User: The target is an acylphosphatase from Bacillaceae: MVQQLRIIVSGKVQGVGFRYFTQMKANTYGITGWVRNQPNGNVEIIAEGNKDDLALFLASIKEGNPFSRVSHMEIEEVNEISGFTSFTIKY

The starting design is a 68-residue minibinder: NPELDDLLDFVEKHGSRFPPQYQDLGKRVLAKARREPDPDEAIRLLKELIFMVFLEMERQRRRRRRRQ

A model of the two together, with the target as the first chain:
């Protein structure tokens, strides 16, 4: 069953390669969607995929890359499927 | 090109913190990407380096946790 999540990641997550790490993990688990920096220093992710793959993706994002520090993740299920075909970085 | 600029800045800023076996490679890939006339090829080179670095650092982190 395909699900879409909106995830807001807080912490030391900009300027540390976190968006590229996110894209790498999304590709690893077959997650589609996008990631972008927010002006307030957070990172916003839209992630679409099956429930089990999303769980693995979220665990990886929570751990972060070694240059980052994830302090908090806000996760909301979106009541819509967008049908993304890839995982992109938005600028 | 904002993606290329971001990747160049990341490797410049953090390259000394890469695992030792990737530090010289990081310098060489950075130099090659800067002289590459095709920005998509430069992005590809930098992303391949960064993904190898992330995978190795993740592997080392998991190894340390299992030994503790």
């Amino acid at each position: 069953m395909v699900q879409q999540l909106r995830i807001i990641v807080s912490g030391k997550v900009q300027g540390v390669g976190f968006r590229y790490f996110t894209q790498m993990k999304a590709n690893t688990y077959g997650i589609t969607g996008w990631v972008r920096n927010q002006p307030n220093g957070n990172v916003e992710i839209i992630a679409e995929g099956n429930k089990d793959d999303l769980a693995l993706f979220l665990a990886s994002i929570k751990e972060g890359n070694p240059f980052s520090r994830v302090s908090h993740m806000e996760i909301e299920e979106v009541n819509e499927i967008s049908g993304f075909t890839s995982f992109t970085i938005k600028y | 090109n904002p993606e290329l600029d971001d990747l160049l800045d990341f490797v410049e800023k953090h390259g000394s913190r890469f695992p030792p076996q990737y530090q010289d490679l990081g310098k060489r890939v950075l130099a090659k990407a800067r002289r590459e006339p095709d920005p998509d090829e430069a992005i590809r080179l930098l992303k391949e380096l960064i993904f190898m670095v992330f995978l190795e650092m993740e592997r080392q982190r998991r190894r340390r946790r299992r030994r503790q």

Where do they meet?

Reply: The binder's first and third helices cover a hydrophobic patch formed by the target's Val16, Tyr20, Phe21, Met24, Pro66 and Phe67, bordered by its charged Arg19, Lys25 and Glu63. All structures and binding outcomes here are computed predictions, not measurements.

User: Round one puts arginine in place of the binder's Glu3, which rests against target Tyr20 and Tyr91. What happens?

Reply: Computed binding goes down. Arg3 keeps only the Tyr91 contact, and the reversed charge may be unwelcome on a face that includes target Arg19.

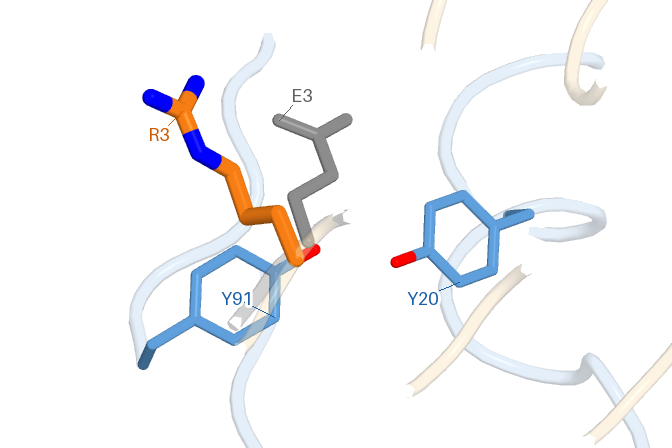
Arginine in place of Glu3 near target Tyr20 and Tyr91, with the old side chain gray, the new one orange and target residues blue. Here and below, any dashes link polar atoms that lie close in one sampled model; the text goes by what most predictions agree on, which may be fewer bonds.

User: And methionine in place of Lys47, which lies against target Tyr20 and hydrogen-bonds to Gln23?

Reply: The modelled interface deteriorates. Methionine still meets Tyr20 but lacks lysine's amino group, so the lost hydrogen bond is a likely cost.

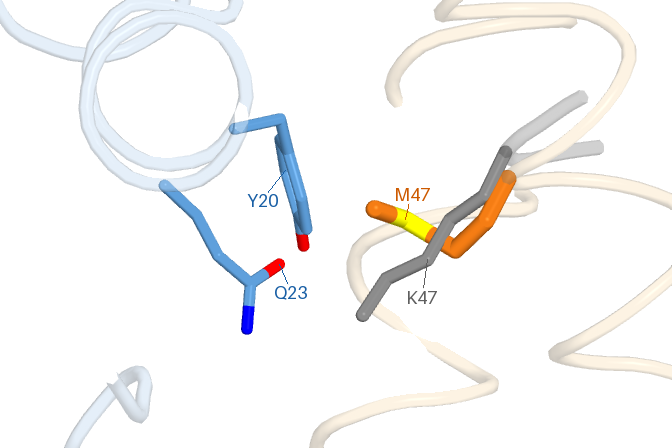
Methionine in place of Lys47, with target Tyr20 and Gln23.

User: What about tryptophan in place of Phe18, a loop residue touching target Phe67?

Reply: Predicted affinity decreases. The larger ring has the same partner, so the contacts leave this unexplained.

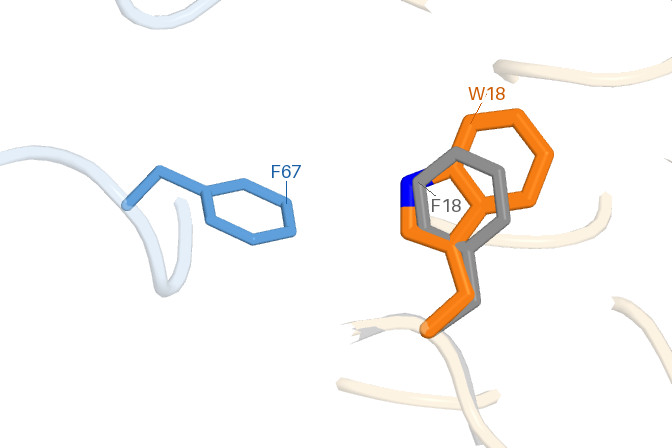
Tryptophan in place of Phe18, beside target Phe67.

User: Next come glutamates in place of Lys13, which grazes target Gly15, and Leu55, which sits against target Met24.

Reply: Computed binding goes up, making this the running best. Glu13 still grazes Gly15, Glu55 leaves Met24 to brush target Lys25, and binder Phe54 loses target Gly17. Extra negative charge may suit the site's basic residues, though neither swap can be credited alone.

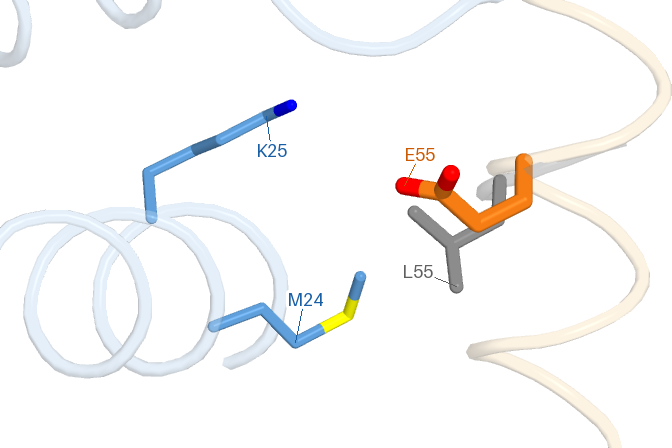
Glutamate in place of Leu55, with target Met24 and Lys25.

User: Building on that, how does phenylalanine fare in place of His14, which touches target Phe67 and hydrogen-bonds to the Gly15 backbone?

Reply: The modelled interface improves, and the swap is kept. Phe14 gives up the hydrogen bond but nestles against both Val16 and Phe67. Covering these nonpolar target side chains is probably worth more than the polar contact.

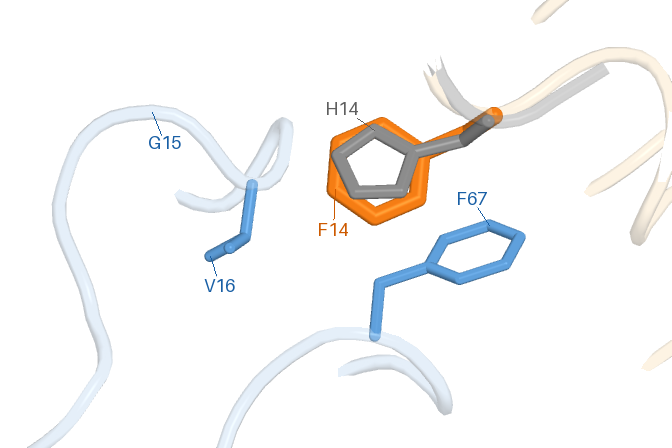
Phenylalanine in place of His14, with target Gly15, Val16 and Phe67.

User: And valine in place of Ile50, a third-helix residue with no lasting target contact?

Reply: Predicted affinity increases, so Val50 joins the running best. It only skims target Tyr20, which hardly explains the gain; perhaps the smaller side chain lets its neighbours settle.

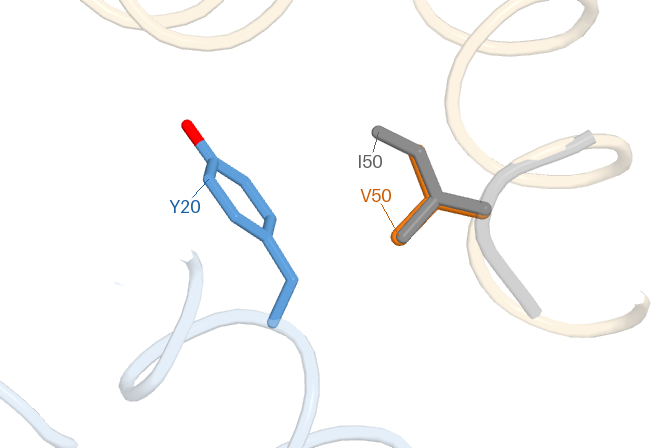
Valine in place of Ile50, near target Tyr20.

User: Now leucine goes in place of Arg17, which touches target Phe67, and valine in place of Phe51, which covers target Tyr20 and Met24.

Reply: The pair is inferior by the score. Leu17 retains Phe67, but Val51 reaches only Met24. Binder Phe54 and Glu58 lose target Tyr20 and Phe21 respectively, while binder Glu3 gains a backbone hydrogen bond with Tyr20. Reduced bulk at 51 may loosen the packing, but either swap could be responsible.

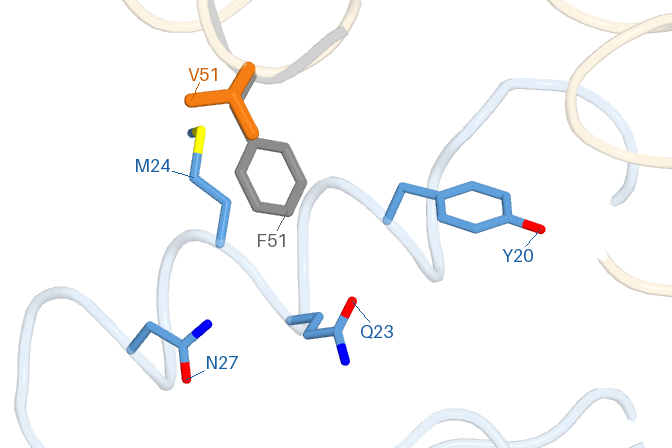
Valine in place of Phe51, with target Tyr20, Gln23, Met24 and Asn27.

User: What about threonine in place of Arg17, against target Phe67, with lysine in place of Arg65, which forms a salt bridge to target Glu63?

Reply: The combination is computed to be unfavorable. Lys65 preserves the bridge, whereas Thr17 scarcely reaches Phe67. That suggests lost packing at 17, without isolating it.

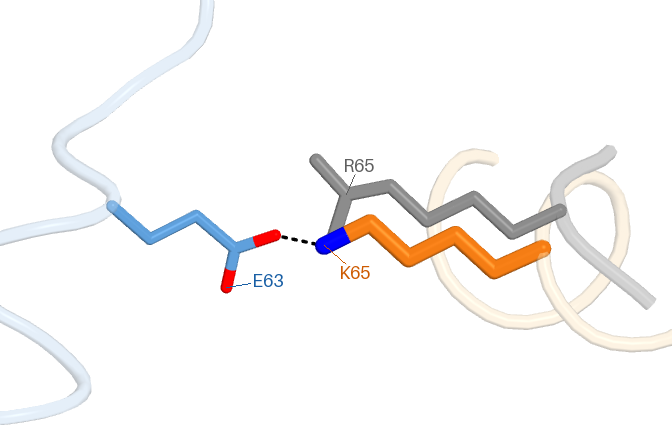
Lysine in place of Arg65, beside target Glu63.

User: Does valine in place of Ile43, which has no stable target contact, matter?

Reply: Computed binding stays about level, and Ile43 remains. Valine finds no partner either, which probably explains the indifference.

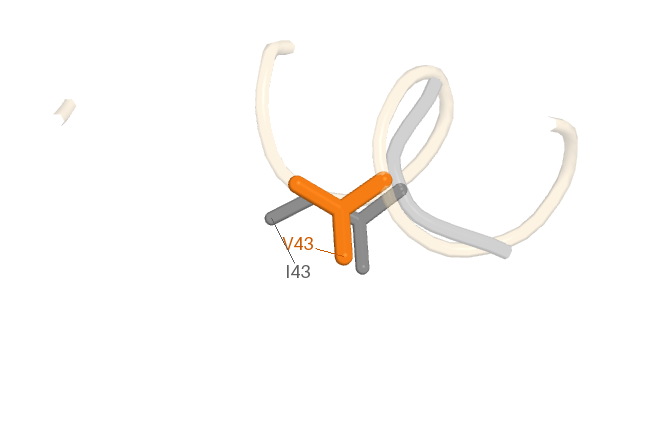
Valine in place of Ile43, with no target residue close enough to draw.

User: And lysine in place of the binder's Leu25, off the interface on the second helix?

Reply: Predicted affinity hardly moves, so the running best stands. The new charge likewise has no steady contact with the target.

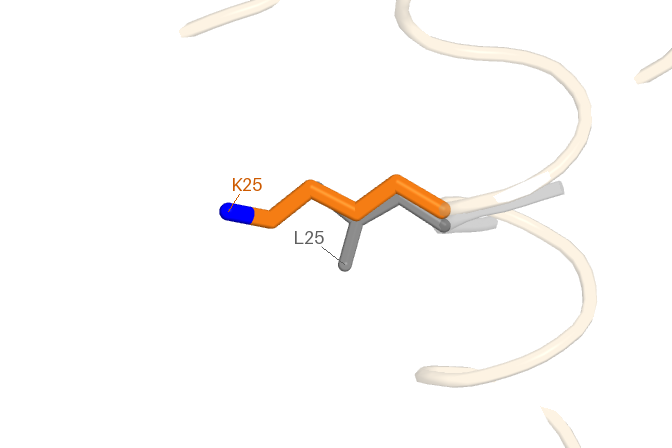
Lysine in place of binder Leu25, with no target residue nearby.

User: The next round puts leucine in place of Arg61 and alanine in place of Arg65. Both arginines form salt bridges to target Glu63, and Arg61 also leans on it and hydrogen-bonds to the Gly64 backbone.

Reply: Computed binding goes down. Leu61 just brushes target Pro66, and Ala65 has no lasting partner. Losing this whole polar network is the likely cause, although each arginine's share is unknown.

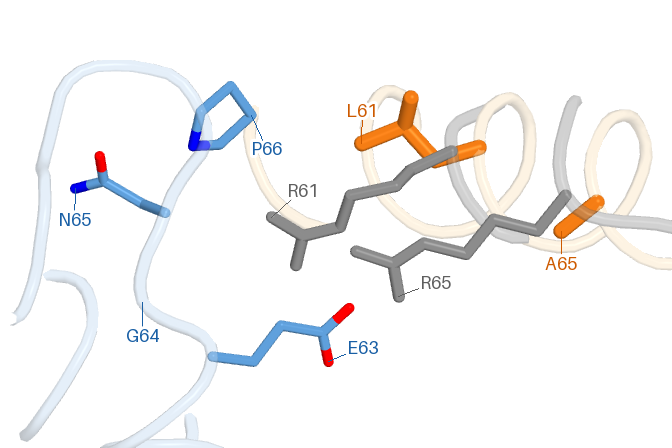
Leucine and alanine in place of Arg61 and Arg65, with target Glu63, Gly64, Asn65 and Pro66.

User: What does tryptophan do in place of Pro2, which lies against target Tyr91?

Reply: The modelled interface is about as good, and the swap is not kept. Trp2 also meets Tyr91, and binder Asp6 gains a hydrogen bond to target Tyr20, apparently with little net benefit.

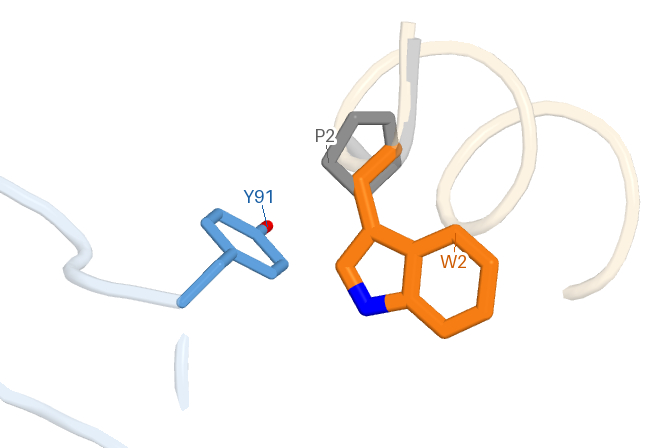
Tryptophan in place of Pro2, beside target Tyr91.

User: How about arginines in place of Lys27, off the interface, and Phe51, over target Tyr20 and Met24?

Reply: The pair is roughly neutral by the score and is left behind. Arg27 finds no partner, and Arg51 keeps only Met24. Binder Phe54 loses target Gly17 and Tyr20, and binder Glu58 loses target Phe21. The contacts do not explain this tolerance, though arginine's long chain may replace some of the ring's bulk.

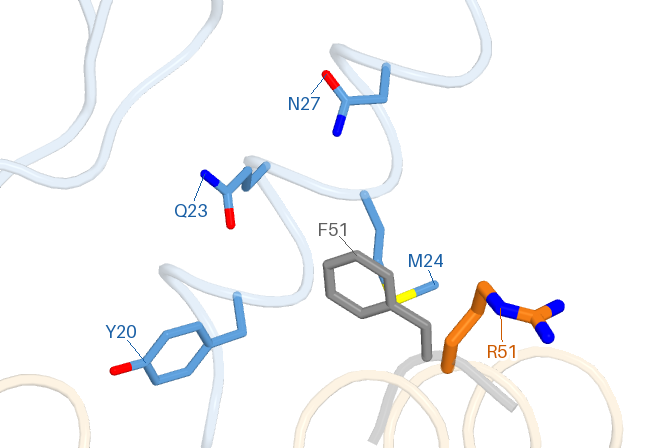
Arginine in place of Phe51, with target Tyr20, Gln23, Met24 and Asn27.

User: And asparagine in place of Asp5, a first-helix residue without a steady target partner?

Reply: Computed binding is essentially unchanged, so Asp5 stays. Asn5 is also unengaged, suggesting this charge matters little.

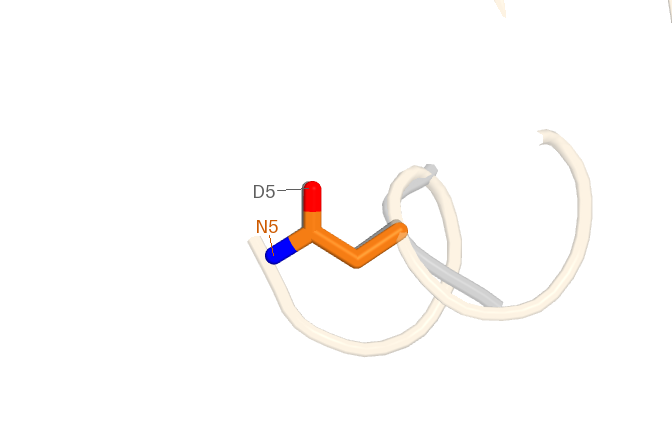
Asparagine in place of Asp5, with no target residue in range.

User: Next is tyrosine in place of Phe54, which sits among target Gly17, Tyr20, Phe21, Met24, Asn65 and Phe67.

Reply: Predicted affinity decreases sharply. Tyr54 hydrogen-bonds to the Gly17 backbone and Asn65 and picks up target Pro66, but loses Tyr20, while binder Glu58 loses Phe21. The pocket probably fits phenylalanine so closely that the new bonds cannot repay the cost of crowding in a hydroxyl and stripping its water.

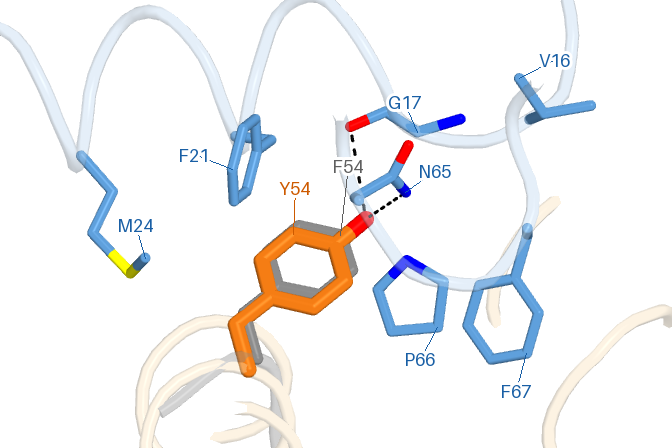
Tyrosine in place of Phe54, with target Val16, Gly17, Phe21, Met24, Asn65, Pro66 and Phe67.

User: What about glutamate in place of Met57, which rests on target Pro66 and Phe67?

Reply: The modelled interface deteriorates greatly. Glu57 keeps Pro66 but loses Phe67, and a carboxylate is presumably costly against this nonpolar loop surface.

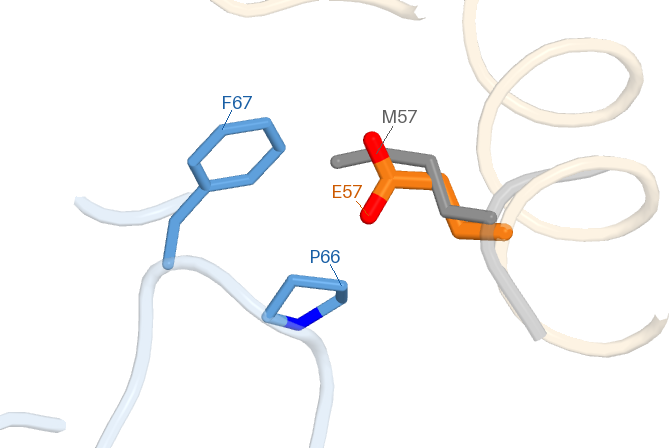
Glutamate in place of Met57, with target Pro66 and Phe67.

User: Now histidine goes in place of Lys47, which contacts target Tyr20 and Gln23, and alanine in place of Phe51, over target Tyr20 and Met24.

Reply: The pair is far inferior by the score. His47 preserves both the packing and the hydrogen bond, but Ala51 only grazes Met24, and binder Phe54 loses Tyr20. A gap at 51 is the likelier cause, though histidine may contribute.

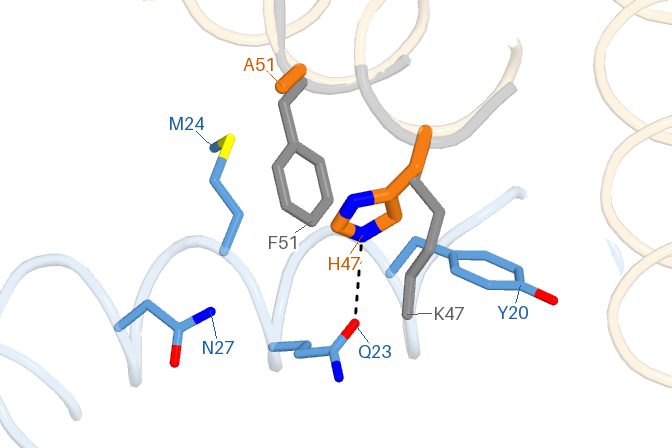
Histidine and alanine in place of Lys47 and Phe51, with target Tyr20, Gln23, Met24 and Asn27.

User: How does tyrosine fare in place of Phe14, against target Val16 and Phe67?

Reply: Predicted affinity holds about steady, and Phe14 stays. The ring keeps both partners, so there seems to be room for a hydroxyl here.

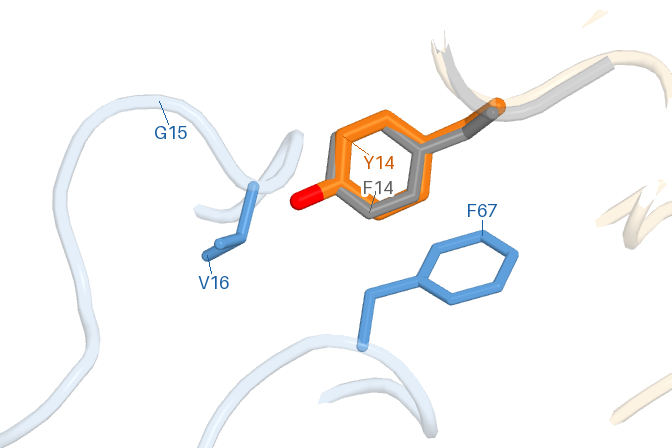
Tyrosine in place of Phe14, with target Gly15, Val16 and Phe67.

User: And valine in place of Phe14, against those same two residues?

Reply: That is computed to be strongly unfavorable. Val14 keeps Phe67 but loses target Val16, and binder Glu58 loses target Phe21. Valine is probably too short to span both partners as phenylalanine and tyrosine do.

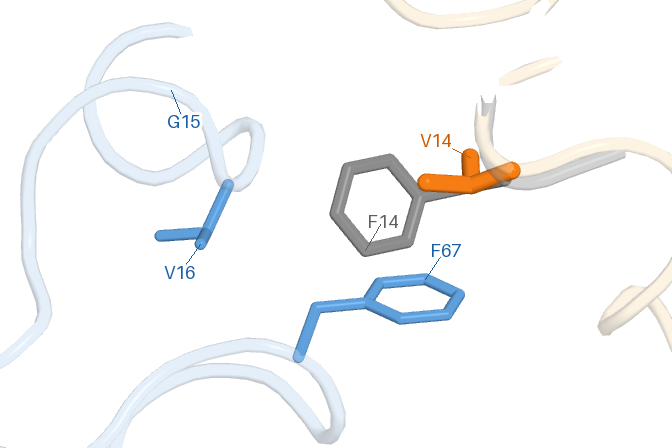
Valine in place of Phe14, with target Gly15, Val16 and Phe67.

User: Which design comes out best overall?

Reply: It is this one: NPELDDLLDFVEEFGSRFPPQYQDLGKRVLAKARREPDPDEAIRLLKELVFMVFEEMERQRRRRRRRQ

It carries glutamates in place of Lys13 and Leu55, phenylalanine in place of His14 and valine in place of Ile50. Its predicted binding is far better than the start's, with a confidently modelled interface in which Glu55 rests on target Met24.

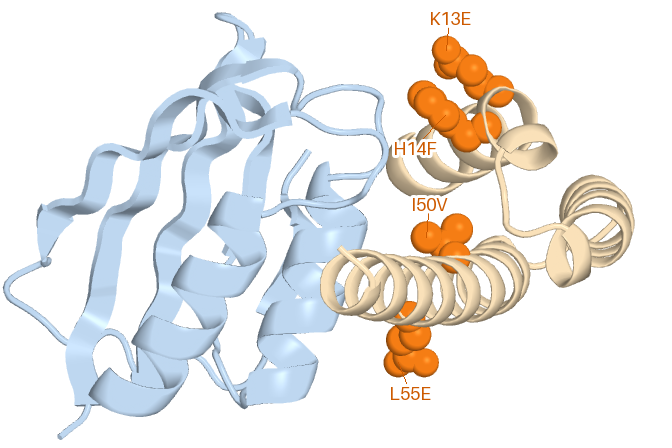
The final complex, with the target pale blue, the binder pale orange and the changed side chains as orange spheres.

User: So what does this target want from a binder?

Reply: The predictions favor a closely fitted nonpolar centre: phenylalanine at binder position 54, phenylalanine or tyrosine at 14 spanning target Val16 and Phe67, and methionine at 57 over target Pro66 and Phe67. Binder Arg17 and Phe18 help enclose Phe67. Valine is preferred to isoleucine at 50, and a large side chain seems useful at 51, although that evidence comes only from paired swaps.

Around the centre, they favor matched polar partners: binder Lys47 for target Gln23, and binder Arg61 and Arg65 for target Glu63, along with glutamate at 3 and, jointly, at 13 and 55. They most strongly disfavor a hydroxyl at 54, a negative charge at 57, a short side chain at 14, and alanine at 51 combined with histidine at 47.